# Editing an antibody Fv against an actinomycete DUF1330 protein

Target, a DUF1330 domain-containing protein from Actinomycetes: MSAYMVIDIHPTDAEAMAEYAAGALPILERFGGRVVAFDPRPVPLEGEWSPTQVIIVEFADKDAVRAYLDSSDYRPWKAIRQSASLGRSVAVDGVPA

Starting antibody Fv: VH: QVQLVQSGAEVKKPGESVKVSCKASGYTFTSSAVHWVRQAPGQGLEWMGWIFARIDDTQYNEKFKGRVTITADKSTSTAYMELSSLRSEDTAVYYCARGIRGYRYWGQGTTVTVSS VL: DIQMTQSPSSLSASVGDRVTITCKASQNISIHLAWYQQKPGKAPKLLISSASTLQSGVPSRFSGSGSGTDFTLTISSLQPEDFATYFCQQLWSVPYTFGQGTKVEIK

Here is the predicted structure of the unmutated complex.
Amino acid sequence: MSAYMVIDIHPTDAEAMAEYAAGALPILERFGGRVVAFDPRPVPLEGEWSPTQVIIVEFADKDAVRAYLDSSDYRPWKAIRQSASLGRSVAVDGVPA
Amino acid sequence: QVQLVQSGAEVKKPGESVKVSCKASGYTFTSSAVHWVRQAPGQGLEWMGWIFARIDDTQYNEKFKGRVTITADKSTSTAYMELSSLRSEDTAVYYCARGIRGYRYWGQGTTVTVSS
Amino acid sequence: DIQMTQSPSSLSASVGDRVTITCKASQNISIHLAWYQQKPGKAPKLLISSASTLQSGVPSRFSGSGSGTDFTLTISSLQPEDFATYFCQQLWSVPYTFGQGTKVEIK
Repeated sequence: MSAYMVIDIHPTDAEAMAEYAAGALPILERFGGRVVAFDPRPVPLEGEWSPTQVIIVEFADKDAVRAYLDSSDYRPWKAIRQSASLGRSVAVDGVPA
Repeated sequence: QVQLVQSGAEVKKPGESVKVSCKASGYTFTSSAVHWVRQAPGQGLEWMGWIFARIDDTQYNEKFKGRVTITADKSTSTAYMELSSLRSEDTAVYYCARGIRGYRYWGQGTTVTVSS
Repeated sequence: DIQMTQSPSSLSASVGDRVTITCKASQNISIHLAWYQQKPGKAPKLLISSASTLQSGVPSRFSGSGSGTDFTLTISSLQPEDFATYFCQQLWSVPYTFGQGTKVEIK
């Protein structure tokens, strides 16, 4: 059963976020993450939610998501992202195949 | 236009320290990492570490065992690399570099010679 | 640390030849690999990022391929200005190690 990290993120510094994306991607891959959606123009459907950018990353489970986010290799990239964006994220369990 | 301009050549004795500067222009200094890479005469390239000035955060190659310190001065858009307890094998050209998924921009290099 | 091993360490070729340089990683690095050209007395120049992405301003005779552990830089028709040393670099994990270099000599 997979888990999905769902990321609602608003970049405030595009150059720094480009650096972040390039630096963080290998680390995400080392923890088994796979980007399954990256949408800089999501379509609002219902409710009062109009995100700027939504990213969905598949991991083996929620423990893998937490291991990635807490890893020493990710630490400086986490700080860069937090300095260059406003955002929120959750991890959810996928349904069995 | 992106430029990285480094300080001039240095001659040092073993046990001393050297501090090389890298002045950046043509981009937002606080929005990009500066990496340091060295090359001993006739040898390959060796990655030393990097700094991201906005958060004043660094990662280092452990091979230098705490002898390397990388800093940045945001007000002058300048990164610094200091290597202490110099040995003859630290004789090299030291480069600063910048780029995404590879280093598109390099300083001109700073020759550091360590001799007794 | 990830070792990056280049082959050959040097080669000689004629103008117009197809030249192939390989880079082997000691572990899987996906596509997170860059290729550089360095001429004597000069800083390296980035040719290829992400294993296969040609940088702007780099002649189309240069190409890169591979993923995982085995990577190749190809010069389809060697020119006199391609005399240089070529390096690969992994960008998978710190320290971001380079290959030892491949010296390409014309003639």

The site spans two helical stretches of the target, Glu15 to Arg30 and Asp73 to Ala84, plus the loop residue Asp13. Antibody residues are labelled VH or VL and numbered sequentially along each chain; unlabelled residues are the target's.

All structures and effects here come from comparing predicted interfaces, so none is a measurement. Each trial is judged against the parent sequence, the best design so far, and edits carry forward only when they improve on it.

## Trial 1: VH p.Asp57Val

VH Asp57, in CDR-H2, forms a salt bridge with Arg75. Valine here is favored by the calculation and enters the parent sequence. It packs on Pro76, while VH Arg54 gains a hydrogen bond to the Ser83 backbone. Covering the proline ring may be worth more than an ion pair that competes with water.

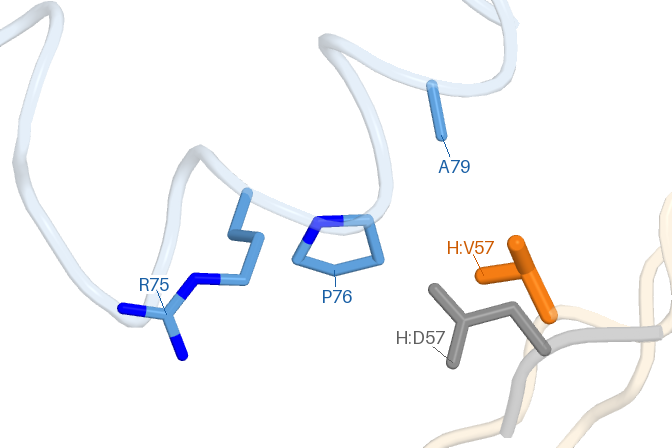
VH p.Asp57Val near Arg75, Pro76 and Ala79, with the old side chain gray, the new one orange and target residues blue. In every panel, a dashed line is a polar contact in that particular model; some don't hold up in repeat predictions, and the text doesn't count them.

## Trial 2: VH p.Phe52Gly / VL p.Ser93Asn

VH Phe52, in CDR-H2, rests on Ala16 and Ile80; VL Ser93, in CDR-L3, grazes Arg30. The pair is predicted to be strongly deleterious. VL Asn93 hydrogen-bonds to Arg30, but VH Gly52 keeps no stable contact. Losing the ring is a plausible cause, though this trial cannot separate the edits.

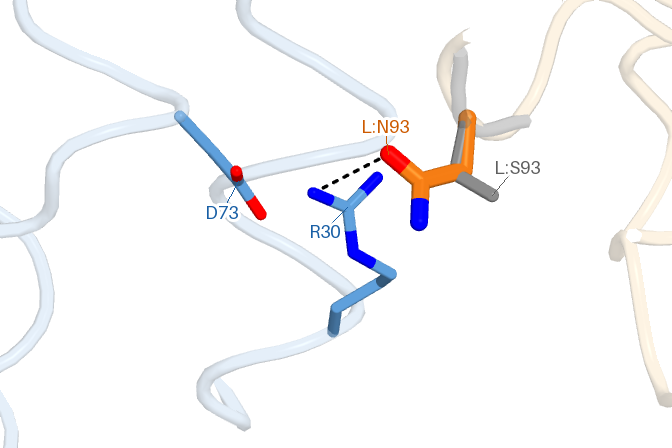
VL p.Ser93Asn with Arg30 and Asp73.

## Trial 3: VH p.Thr28Lys / VH p.Gln59Arg

VH Thr28, in CDR-H1, brushes Glu15, and VH Gln59, in CDR-H2, lies against Pro76. Together the edits are predicted to be neutral. VH Lys28 pairs with Asp13, and VH Arg59 with Asp73 while retaining Pro76. These salt bridges may only repay the cost of shedding water.

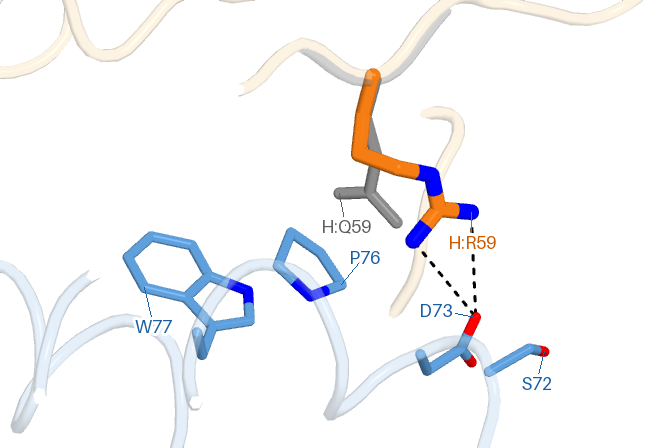
VH p.Gln59Arg with Asp73, Pro76 and Trp77.

## Trial 4: VH p.Ile100Arg

In CDR-H3, VH Ile100 contacts Ala18 and Glu19. The calculation shows no real preference between it and arginine. The longer side chain keeps both contacts and reaches Ala22, suggesting that its aliphatic stem can stand in for isoleucine.

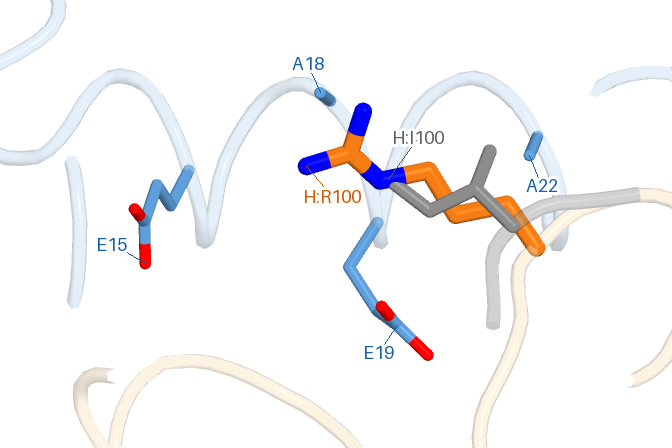
VH p.Ile100Arg with Ala18, Glu19 and Ala22.

## Trial 5: VH p.Phe52Val

This edit shrinks the VH side chain spanning Ala16 and Ile80. It underperforms badly in silico. Valine reaches only Ile80, and VH Ile100 loses its packing on Glu19. As with glycine, the residue seems too small to bridge the two helices.

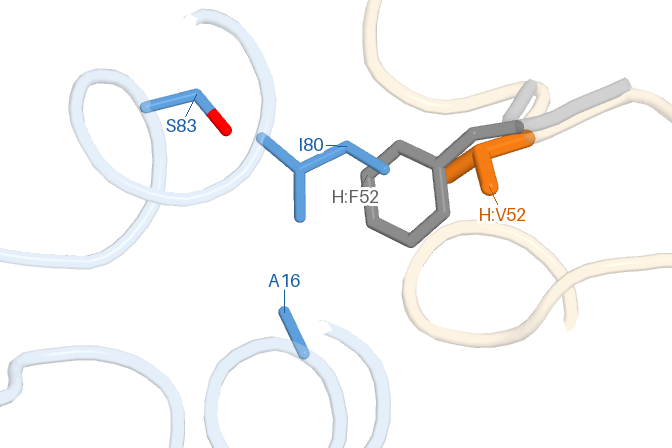
VH p.Phe52Val with Ala16, Ile80 and Ser83.

## Trial 6: VH p.Arg54Lys

VH Arg54, in CDR-H2, forms a salt bridge with Asp13 and hydrogen-bonds to Ser83. Lysine is predicted to be neutral. It preserves the salt bridge and the bond to the Ser83 backbone, so either long, positive side chain appears to serve.

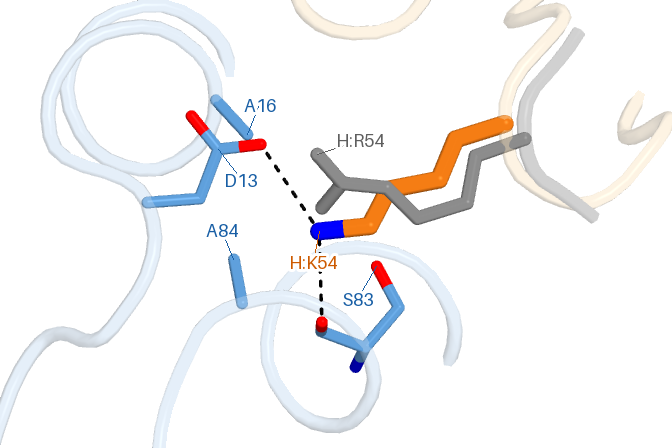
VH p.Arg54Lys with Asp13 and Ser83.

## Trial 7: VH p.Arg54Val / VH p.Arg101Trp

VH Arg54 links Asp13 and Ser83, while VH Arg101, in CDR-H3, sits on Ala22. The calculation strongly disfavors this combination. VH Trp101 covers Ala22 and Leu25, but VH Val54 abandons Asp13 and scarcely meets Ser83. The lost polar contacts could explain this, although neither edit is tested alone.

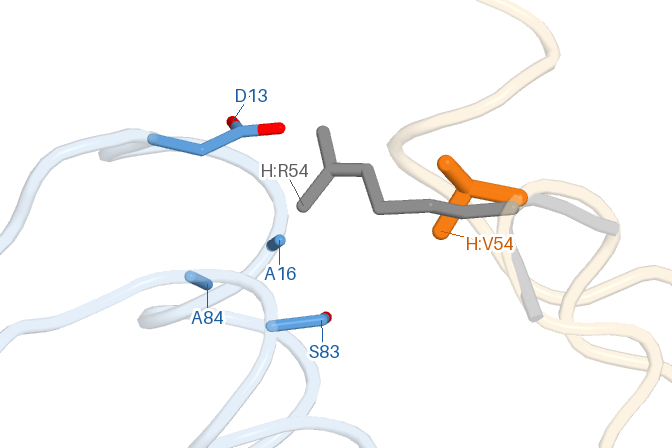
VH p.Arg54Val with Asp13 and Ser83.

## Trial 8: VL p.Ser30Asp / VL p.Leu91Tyr

VL Ser30, in CDR-L1, hydrogen-bonds to Glu29; VL Leu91, in CDR-L3, skims Pro26. In silico, the variant underperforms by a wide margin. VL Asp30 puts a negative charge beside Glu29, and VL Tyr91 gains no firmer hold on Pro26. Repulsion is a likely contributor, but the bulkier ring may also matter.

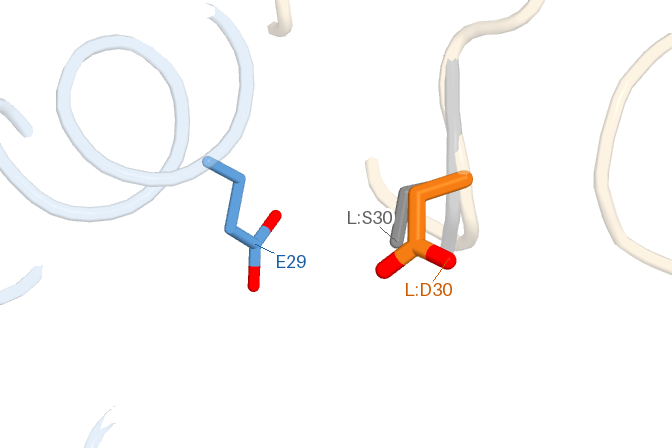
VL p.Ser30Asp with Glu29.

## Trial 9: VH p.Gln59Leu / VL p.Tyr96Phe

VH Gln59 packs on Pro76, and VL Tyr96, in CDR-L3, lightly touches Trp77. These edits are disfavored by the calculation. VH Leu59 still meets Pro76, but VL Phe96 has no lasting contact and VH Trp50 loses Pro76. Removing either polar group might unsettle the packing nearby.

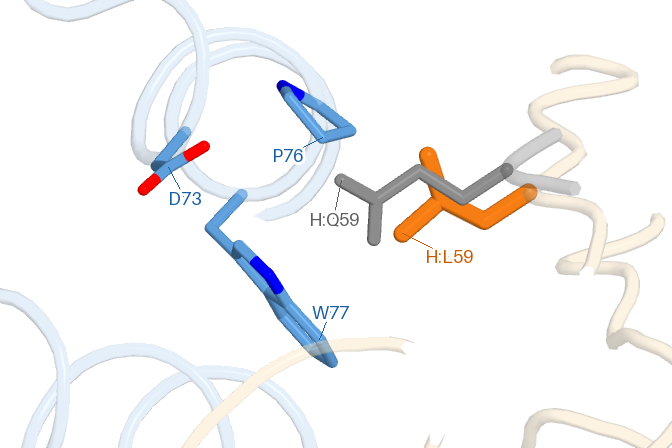
VH p.Gln59Leu with Asp73, Pro76 and Trp77.

## Trial 10: VH p.Ser31Gly / VH p.Ile55Phe

VH Ser31, in CDR-H1, hydrogen-bonds to Asp13 and contacts Glu15 and Ala16. VH Ile55, in CDR-H2, covers Ala79, Ile80 and Ser83. The predicted effect is deleterious. VH Gly31 loses the hydrogen bond, VH Phe55 trades Ala79 for Ala16 and Ala84, and VH Arg54 releases the Ser83 backbone. The missing hydroxyl, the larger ring or both could be responsible.

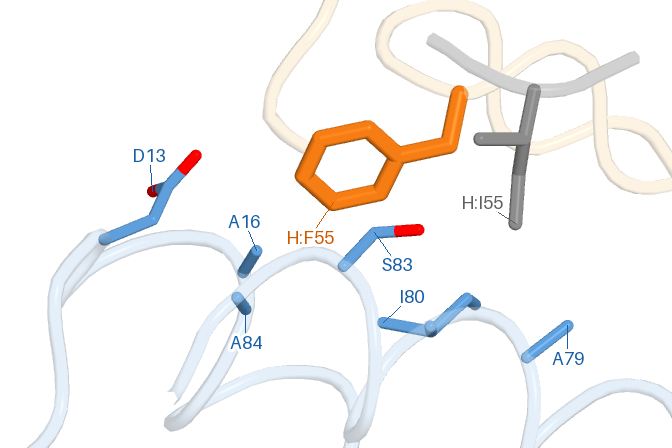
VH p.Ile55Phe with Ala16, Ile80, Ser83 and Ala84.

## Trial 11: VH p.Phe52Gln / VL p.Ser30Asp

In the parent sequence, VH Phe52 bridges Ala16 and Ile80, and VL Ser30 bonds to Glu29. The double edit is heavily disfavored by the calculation. No reliable binding arrangement emerges, so contacts cannot explain the result. A polar amide on a nonpolar patch and an acid beside Glu29 are both suspects.

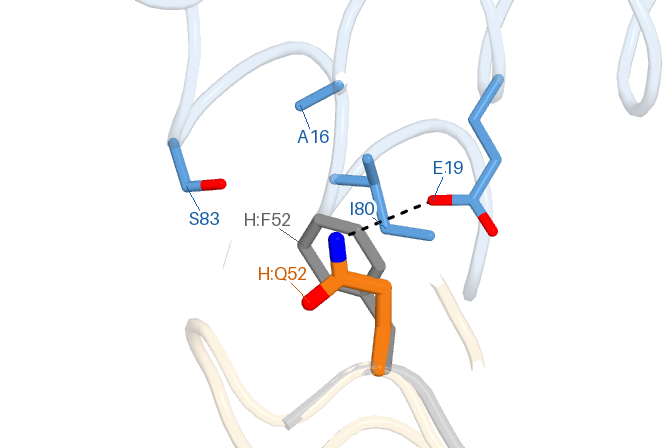
VH p.Phe52Gln with Ala16, Glu19 and Ile80.

## Trial 12: VH p.Ile55Leu

VH Ile55 lies across Ala79, Ile80 and Ser83. Its isomer leucine performs about equally in silico. The same packing persists, although VH Arg54 loses its bond to the Ser83 backbone. Branching seems to matter little at this size.

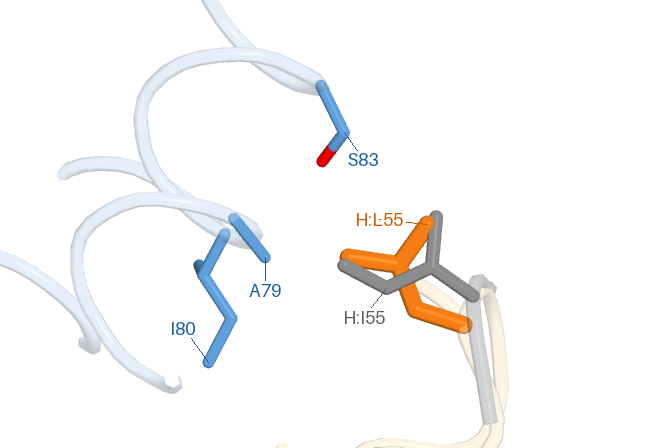
VH p.Ile55Leu with Ala79, Ile80 and Ser83.

## Trial 13: VH p.Ala33Glu

VH Ala33, in CDR-H1, makes only marginal contact with Glu19. Glutamate is predicted to be highly deleterious. It reaches Trp77 but brings its carboxylate close to Glu19. That repulsion probably outweighs both the added packing and a new salt bridge between VH Arg98 and Glu19.

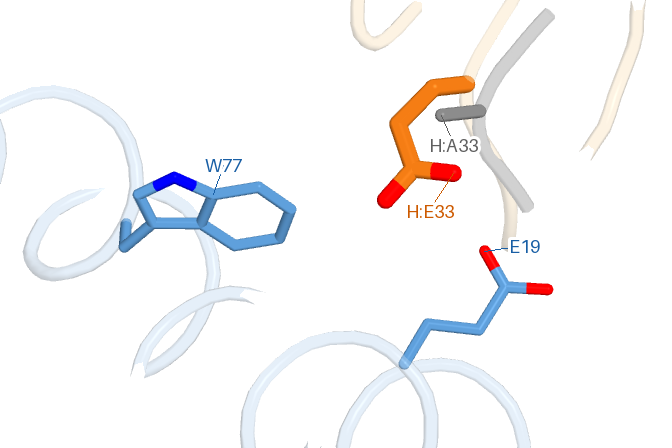
VH p.Ala33Glu with Glu19 and Trp77.

## Trial 14: VH p.Ala33Leu / VH p.Ile100Arg

VH Ala33 grazes Glu19, and VH Ile100 rests on Ala18 and Glu19. The variant outperforms the parent sequence in silico, and both edits carry forward. VH Leu33 packs on Glu19 and Trp77, with a backbone hydrogen bond to Glu19, while VH Arg100 adds Ala22. VH Ser31 gains a backbone bond to Ala16, though VH Ile55 loses Ile80 and VH Gln59 loses Pro76.

Since the arginine alone is neutral, leucine probably supplies the gain, perhaps with its help. Like glutamate it reaches Trp77, but without the opposing charge.

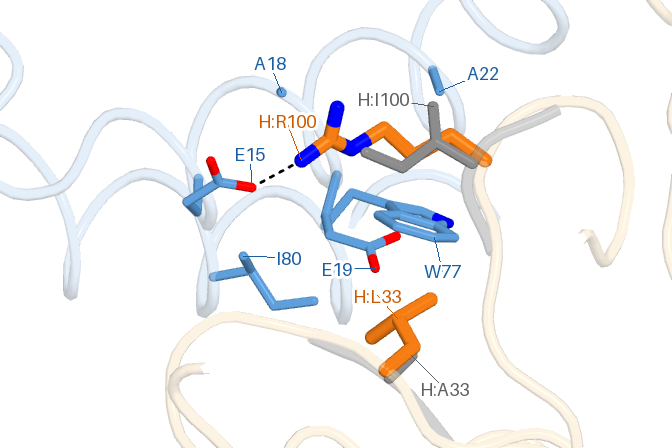
VH p.Ala33Leu / VH p.Ile100Arg with Ala18, Glu19, Ala22 and Trp77.

## Trial 15: VH p.Ile55His

VH Ile55 now packs on Ala79 and Ser83. Histidine underperforms in silico. It retains only a glancing contact with Ser83, and VH Arg54 no longer packs on Asp13. A flat, polar ring apparently suits this surface less well than an aliphatic side chain.

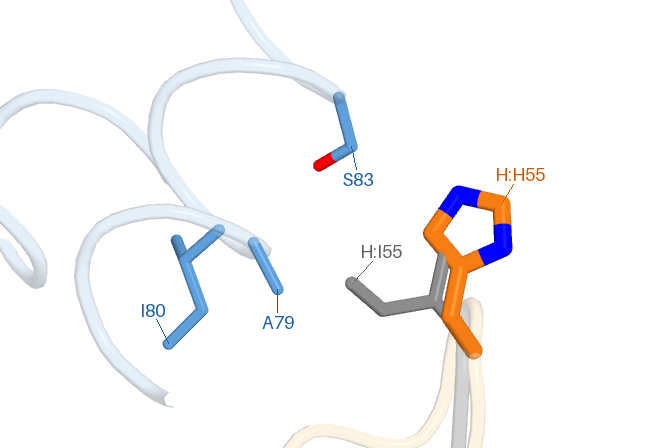
VH p.Ile55His with Ala79, Ile80 and Ser83.

## Trial 16: VL p.Leu91Ile

VL Leu91 lies at the fringe of Pro26. The predicted effect of isoleucine is neutral. Its contact is just as faint, as expected for a conservative swap at the margin of an interface.

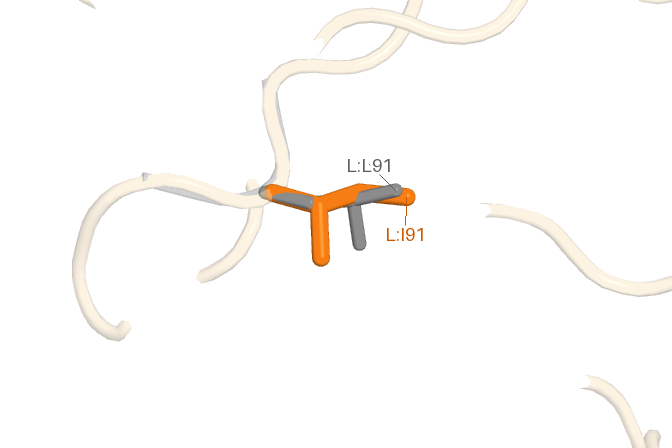
Close-up of VL p.Leu91Ile, with no target residue near enough to draw.

## The resulting design

The best design overall carries VH p.Ala33Leu / VH p.Asp57Val / VH p.Ile100Arg. It far outperforms the starting Fv in silico, and its interface is predicted with confidence.

Final sequence: VH: QVQLVQSGAEVKKPGESVKVSCKASGYTFTSSLVHWVRQAPGQGLEWMGWIFARIDVTQYNEKFKGRVTITADKSTSTAYMELSSLRSEDTAVYYCARGRRGYRYWGQGTTVTVSS VL: DIQMTQSPSSLSASVGDRVTITCKASQNISIHLAWYQQKPGKAPKLLISSASTLQSGVPSRFSGSGSGTDFTLTISSLQPEDFATYFCQQLWSVPYTFGQGTKVEIK

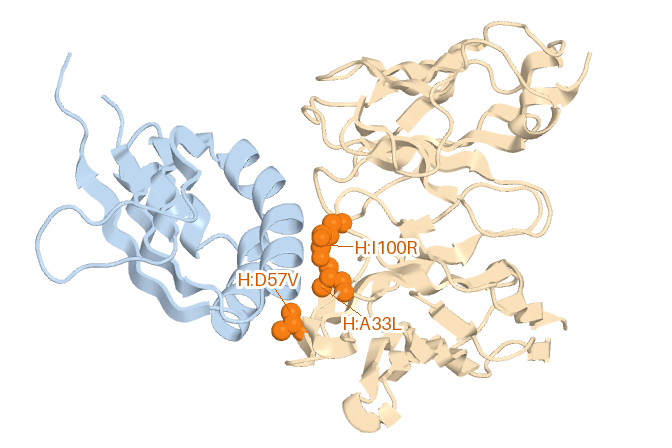
The final complex, with the target pale blue, the antibody pale orange and side chains that differ from the start as orange spheres.

## What this target wants from a binder

The predictions favor a nonpolar centre: an aromatic ring at VH 52 spanning Ala16 and Ile80, leucine at VH 33 reaching Trp77, isoleucine or leucine at VH 55, and valine at VH 57 on Pro76. The unedited VH Trp50 covers Pro76, Trp77 and Ile80, while VL His32 and VL Trp92, also unedited, hold the Pro26 and Glu29 patch. VH 100 accepts isoleucine or arginine.

Around that centre, the favored designs keep a long positive side chain at VH 54 for Asp13 and Ser83, and serines at VH 31 and VL 30 for Asp13 and Glu29, though the case for these rests on paired edits. Extra salt bridges from VH 28 and VH 59 bring no predicted gain. The calculations argue against small residues at VH 52, histidine at VH 55, and an acid facing Glu19 or, less certainly, Glu29.